# Substitutions in a minibinder against Cgi121

The target was the regulatory protein Cgi121 from Methanobacteriaceae.

Target sequence: MKEYQILGNKIQMASFITEINDPNKTINMIQDVSSRCNNGNCTIQIINAQGIAGEKHLLQAIYQALKAFDRGENISKDLGLEICVRASFQRQISRALQILGIKKGENSVYVLVINGDNQVLSQIMEILGKNHEEVFEVDTNINTLKNIYKVNDKEIAAAGNIERVMIERTALLSLEI

Starting binder sequence: MKKEFKKLIKKYRKKAEPHWKRYFKVFNKALKKKDPKDEDFKEVLEILKERSKIFREFVKEAEKLLKR

Here is the predicted structure of the unmutated complex.
């Protein structure tokens, strides 16, 4: 498990490999955990790891989402969904969830807990199973990311690696240039 | 021509790399603090703006190269 402080918010990040029989039921169970945590001030977001290029890509998306809320520039009223919008470089929640949402079957996921406590992770483990064996530093398959985000080799070469491409795209949703 | 694109990519990377280095230095420093303040992240947005301008210049030059 990894922990960070971003713009006055405590961020906990964990990863899972889990079998999901009913994605909507899983999401509802996670939302129940969130509603009981920290007087409802806790946000929990499950993210399909297939669409995340690296830790810095995800951390940049978290920063941009929190900054958008501070400025009233958020696309979603839900912070977790805003992170998905930013991380996937999508302006529509439905398109962000097509990329980063969980699906029926085996999923590799990240779970983000914002302003949670130690009880939240144990409750998430009851839903998703054993935490870790797979850490954030496992590289996502570059061909998977290229297919999802339609990134070509020239973009990767210009940026230096695909995580930088995704960091740049995450930032472009926030910038007026 | 692929040689011309290679040269353009090298030019862009050389121009952009200092901004990437500063971005990671500033962002990683802020993330490592026990109690980071808004000031610690302030430069992240400015660095992203400058880097985005450099990227847009690259796109413009790449498009001109394709039309020749």
């Amino acid at each position: 498990m990894k922990e960070y402080q971003i713009l006055g918010n405590k961020i906990q990040m964990a990863s899972f490999i889990t079998e999901i029989n009913d994605p909507n039921k899983t999401i509802n169970m996670i939302q129940d955990v969130s509603s009981r945590c920290n007087n409802g001030n806790c946000t929990i977001q499950i993210i399909n790891a297939q669409g995340i290029a690296g830790e810095k890509h995800l951390l940049q998306a978290i920063y941009q989402a929190l900054k958008a809320f501070d400025r009233g520039e958020n696309i979603s009223k839900d912070l977790g969904l805003e992170i998905c919008v930013r991380a996937s470089f999508q302006r529509q929640i439905s398109r962000a969830l097509q990329i980063l949402g969980i699906k029926k079957g085996e999923n590799s996921v990240y779970v983000l807990v914002i302003n949670g406590d130690n009880q939240v992770l144990s409750q998430i483990m009851e839903i998703l199973g054993k935490n870790h064996e797979e850490v954030f530093e496992v590289d996502t398959n570059i061909n998977t990311l290229k297919n999802i985000y339609k990134v070509n080799d020239k973009e990767i070469a210009a940026a230096g690696n695909i995580e930088r491409v995704m960091i740049e795209r995450t930032a472009l949703l926030s910038l007026e240039i | 021509m692929k040689k011309e694109f290679k040269k353009l990519i090298k030019k862009y990377r050389k121009k952009a790399e200092p901004h990437w280095k500063r971005y990671f230095k500033v962002f990683n420093k802020a993330l490592k603090k026990k109690d980071p303040k808004d000031e610690d992240f302030k430069e992240v947005l400015e660095i992203l703006k400058e880097r985005s301008k450099i990227f847009r210049e690259f796109v413009k030059e790449a498009e001109k190269l394709l039309k020749r």

All structures and binding effects described here are computed estimates that would have to be confirmed by experiment.

## The binder loop and its flanking helices

Round 1 introduced K34S and R56K into the starting binder. K34, in the loop, had grazed target Q5, while R56, in helix 2, had no persistent contact. The pair was predicted to be tolerated, with no clear change, and was not kept. S34 still grazed Q5 and binder K56 only brushed target L172, so both positions remained peripheral.

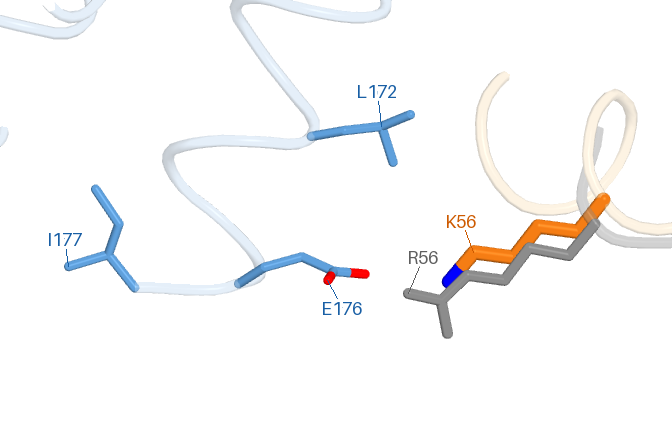
R56K near target L172, E176 and I177, with the old side chain in gray, the new one in orange and target residues in blue. Throughout, dashed lines are the polar contacts of just the one model drawn; only those that persist from model to model count as bonds in the text.

Round 2 paired R56K with P36A, at a loop proline that had rested against target Q5. The modelled interface improved greatly, and this became the best design so far. A36 formed backbone hydrogen bonds with target Q5 and L7, and neighboring binder D35 now touched Q5 and bonded to the backbone of target G8. Binder K56 made no lasting contact. Alanine supplies the backbone NH that proline lacks, which probably helped the loop pair with the target chain.

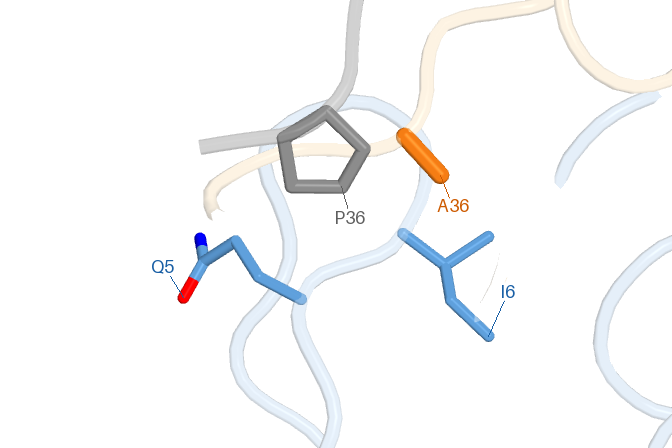
P36A beside target Q5 and I6.

Round 3 combined R13K, F27L and A36P. In helix 1, R13 had hydrogen-bonded to the backbone of target A157 and contacted A157 and A158, while F27 lay against target K56, L59 and Q60. A36 had made the loop's backbone bonds. The predicted loss was large, and the set was discarded. The binder could not be placed reliably, so no new contacts could be read, although proline would be expected to disrupt the backbone pairing.

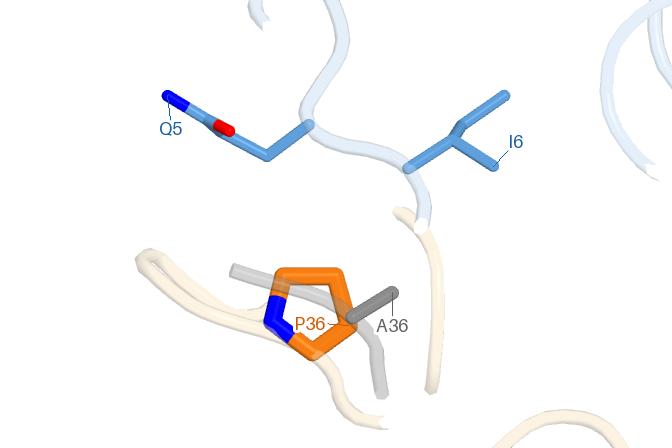
A36P with target Q5 and I6.

In round 4, A36P was accompanied by K56R and K64E. Of the replaced binder residues, only A36 had steady contacts, through the backbone of target Q5 and L7. This variant was computed to be strongly unfavorable and was also dropped. P36 merely rested on Q5, binder D35 lost its contacts, and binder D38 lost a hydrogen bond to target Y63. Since R56 and E64 stayed clear of the target, proline was the likeliest cause.

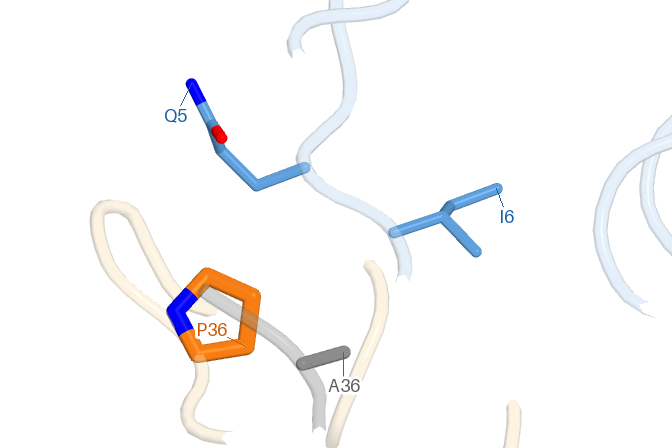
Target Q5 and I6 next to the A36P substitution.

Round 5 tested R13M, V44M and F58S. Binder R13 and F58 had both contacted target A158, R13 also bonded to the A157 backbone, and V44 had grazed target Q60. The modelled interaction became much weaker, and none was retained. M13 only skimmed A157, A158 and G160, S58 lost contact, and M44 remained marginal. Methionine cannot donate arginine's hydrogen bond and serine cannot cover the area of an aromatic ring, so either change may have loosened this end of the interface.

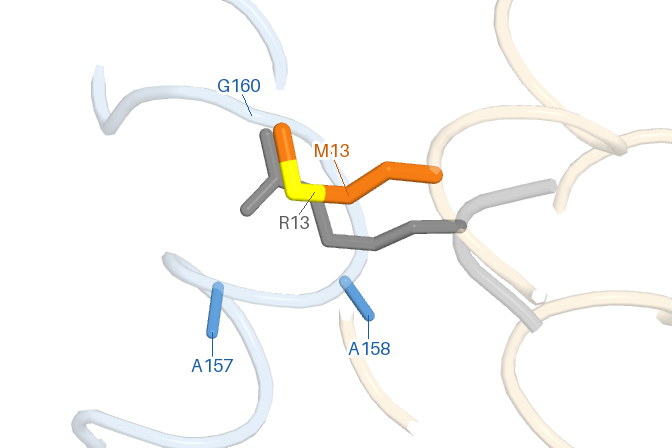
R13M near target A157, A158 and G160.

Round 6 made K37R and L66Q, at binder residues that had lightly touched target L7 and K154, respectively. No appreciable gain or loss was predicted, and the round 2 design stayed in place. R37 brushed target L7 and G8, and Q66 brushed K154, apparently too lightly to matter.

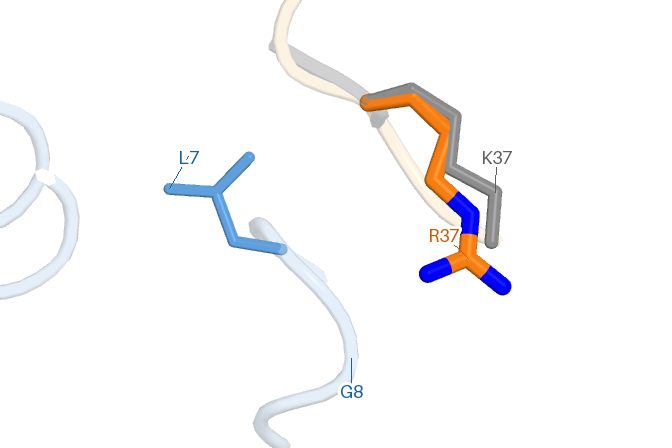
K37R alongside target L7 and G8.

Round 7 brought together F5M, D35N and I54D. Binder F5 had lain against target K154, D35 had touched target Q5 and bonded to the G8 backbone, and I54 had no stable contact. The combination was predicted to be advantageous, and all three were carried forward. M5 kept the K154 contact, now joined by binder I9, and R13 shifted toward target G160 and the like-charged R164. Neither N35 nor D54 engaged the target, and A36 kept its backbone bond to L7 but lost that to Q5. These contacts did not readily explain the gain.

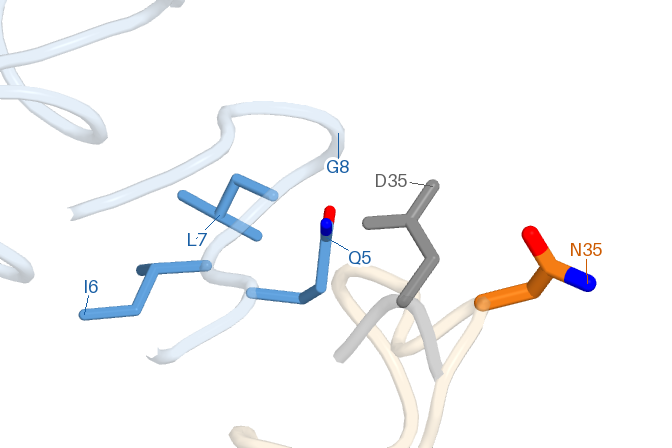
D35N with target Q5, I6, L7 and G8.

## The helical faces

Round 8 changed helix 2 with L45D, V59N and L66E. Binder L45 had rested against target Y63 and K67, whereas V59 and L66 had no steady partners in the best design so far. The modelled interface improved, and the set was adopted. D45 stayed against Y63, hydrogen-bonded to it and formed a salt bridge with K67. E66 paired with target K154, N59 made no contact, and binder R13 regained its bond to the A157 backbone. Placing carboxylates beside target lysines plausibly helped, though their separate contributions were unresolved.

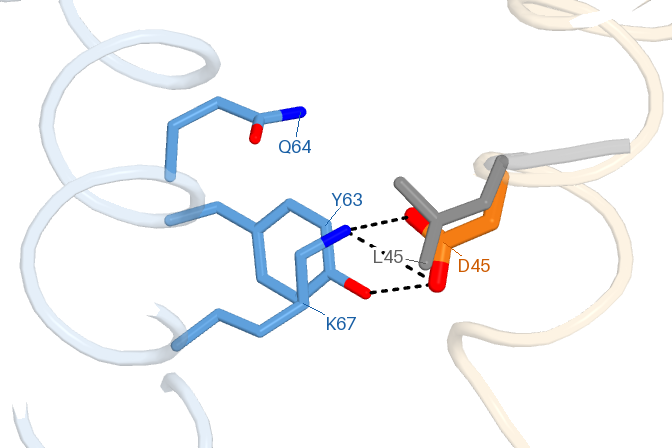
L45D among target Y63, Q64 and K67.

Round 9 comprised W20Y, F27L and S52N. Binder W20 had covered target R164, I167 and E168, F27 had contacted target K56, L59 and Q60, and S52 had just reached target L172 and L175. These substitutions were predicted to be tolerated without benefit and were set aside. Y20 gave up I167 but hydrogen-bonded to E168 and the R164 backbone, and N52 settled against both leucines. L27 only grazed K56. The added contacts may have offset the lost aromatic packing.

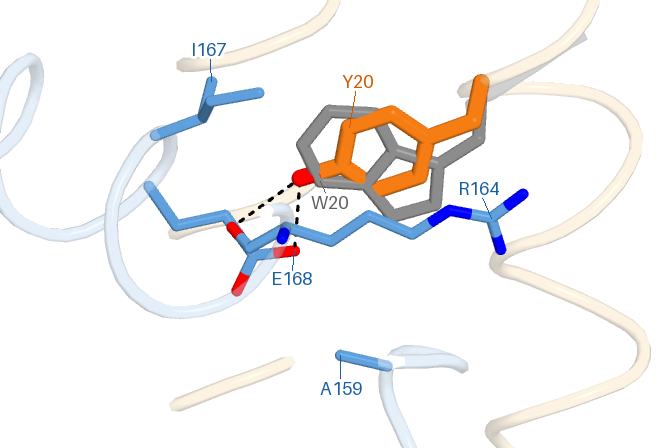
W20Y facing target A159, R164, I167 and E168.

Round 10 applied R13I, A16K and E66G. Binder R13 had bonded to the target A157 backbone and contacted A158 and G160, A16 had skimmed A158 and A159, and E66 had paired with target K154. The result was predicted to be severely damaging, leaving the round 8 design ahead. I13 touched A157 and A158 without a hydrogen bond, and K16 and G66 had no steady contacts. Loss of the polar links may have contributed, as may glycine's tendency to destabilize helices.

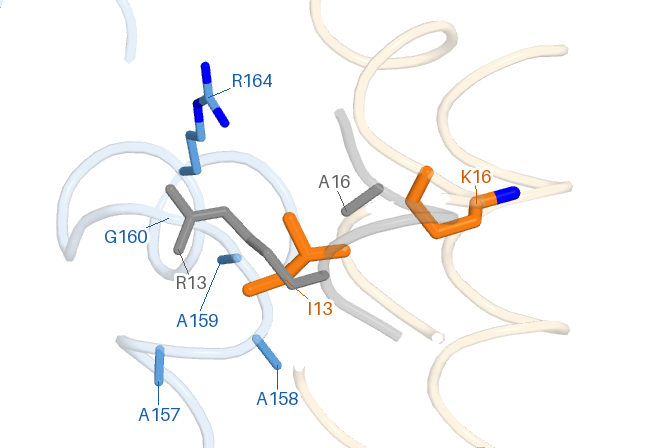
R13I and A16K near target A157, A158, A159, G160 and R164.

Round 11 introduced K34A, S52V and F55S. Binder K34 had grazed target Q5, S52 had brushed target L172 and L175, and F55 had lain against target E155 and L172. The modelled interaction grew stronger, and this became the best design so far. V52 fitted against target A171, L172 and L175, S55 hydrogen-bonded to target E168, and A34 made no contact. Valine probably suited this nonpolar patch better than serine did, but no substitution was tested alone.

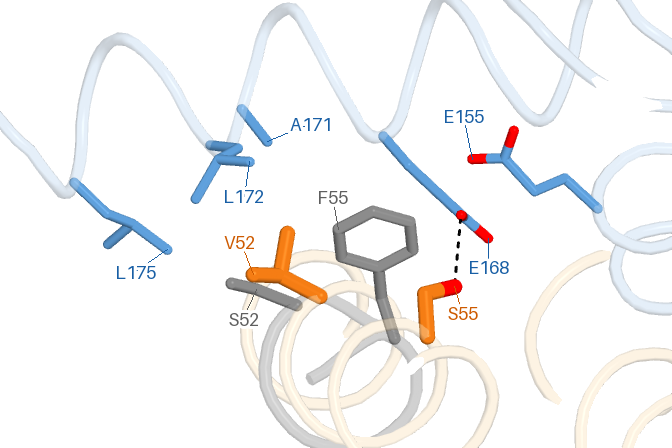
S52V and F55S with target E155, E168, A171, L172 and L175.

## The loop and nearby aromatic residues

Round 12 combined F27L, A36N and S55A. Binder F27 had contacted target K56, L59 and Q60, A36 had paired with the target L7 backbone, and S55 had bonded to target E168. The computed effect was roughly neutral, and the changes were not kept. N36 hydrogen-bonded to the backbone of target Q5 and L7, while L27 and A55 only brushed K56 and E168, respectively. The loop thus seemed to accept another residue capable of backbone bonding, and the S55 hydrogen bond appeared dispensable in this setting.

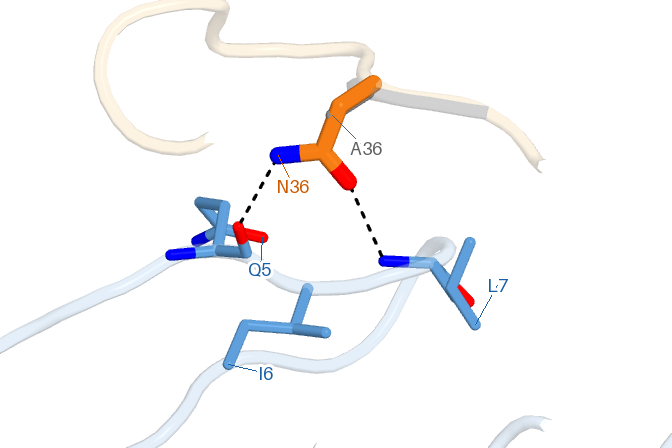
A36N beside target Q5, I6 and L7.

In round 13 the substitutions were M1W, F41Y and E66L. Binder M1 had grazed target K154, F41 had sat against target I6, L7 and Y63, and E66 had formed a salt bridge with K154. The modelled interface neither improved nor deteriorated, so the round 11 design remained. W1 spread over target D153, K154 and A157, and Y41 exchanged the I6 contact for a hydrogen bond to the L7 backbone. L66 only skimmed K154, so the salt bridge was either minor or compensated for.

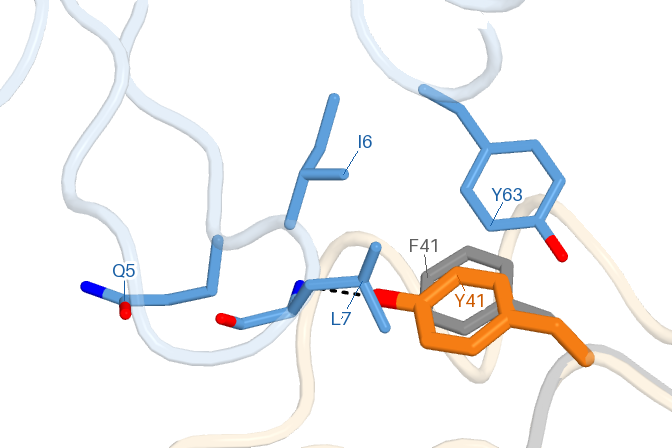
F41Y near target Q5, I6, L7 and Y63.

Round 14 tested F27Y, K56E and E66D. Binder F27 had contacted target K56, L59 and Q60, binder K56 had brushed target L172, and E66 had lain along target K154 in a salt bridge. The set was computed to be unfavorable and was dropped. Y27 touched L59 and bonded to its backbone but lost the other contacts. D66 kept the salt bridge without the packing, and E56 remained marginal. As leucine at position 27 had also lost contacts in tolerated variants, any cost there more likely came from accommodating the hydroxyl.

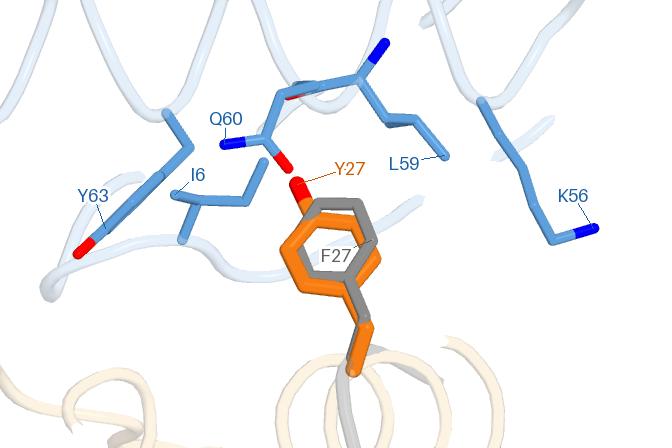
F27Y with target I6, K56, L59, Q60 and Y63.

Round 15 made Y23W, D38Y and F41Q. Binder Y23 had hydrogen-bonded to target Q60 and contacted Q60 and I167, D38 had been close to the like-charged target D70, and F41 had touched target I6, L7 and Y63. A loss was predicted, and the variant was not retained. W23 lay against target K56 and I167 without the Q60 bond, Y38 made no contact, and Q41 lost I6. Binder F24 also lost its contact with I167. Disturbed aromatic packing and the missing hydrogen bond may have outweighed any relief of charge repulsion.

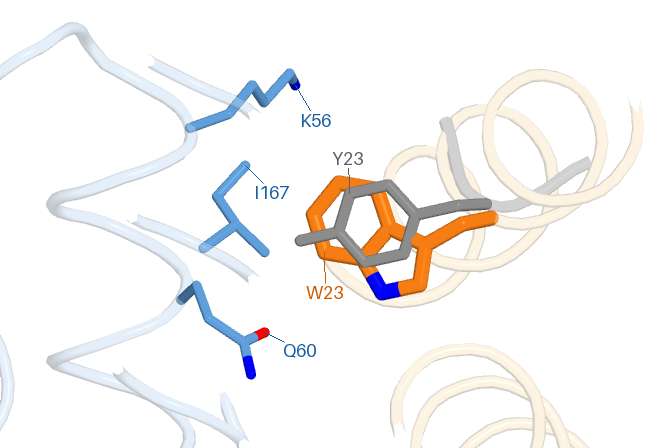
Y23W near target K56, Q60 and I167.

## The complete interface

The best design overall came from round 11 and represented a large predicted gain over the start, with a confidently modelled interface. It carried F5M, K34A, D35N, P36A, L45D, S52V, I54D, F55S, R56K, V59N and L66E.

Final binder sequence: MKKEMKKLIKKYRKKAEPHWKRYFKVFNKALKKANAKDEDFKEVDEILKERVKDSKEFNKEAEKLEKR

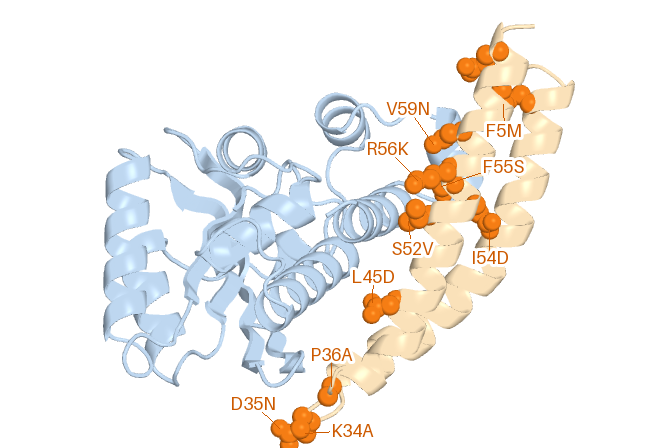
The final complex, with the target in pale blue, the binder in pale orange and side chains that differ from the start as orange spheres.

The predictions favored a binder loop able to hydrogen-bond to the target backbone around L7, with alanine or asparagine at position 36. In helix 1, they favored R13 against target A157 and A158, and an aromatic face formed by W20, Y23, F24 and F27 across target K56, L59, Q60 and I167, with Y23 bonded to Q60. In helix 2, they favored an aromatic residue at 41 against target L7 and Y63, aspartate at 45 beside Y63 and K67, valine at 52 on the A171, L172 and L175 patch, and F58 against A158. Binder E17 and R51 formed salt bridges with target R164 and E168 but were never varied, while the polar contacts of S55 and E66 appeared replaceable.

The predictions argued most consistently against proline at binder position 36 and against replacing R13, and more tentatively against tyrosine at 27, tryptophan at 23, glutamine at 41, serine at 58 and glycine at 66. Because every round combined substitutions, these preferences for individual positions remained inferences.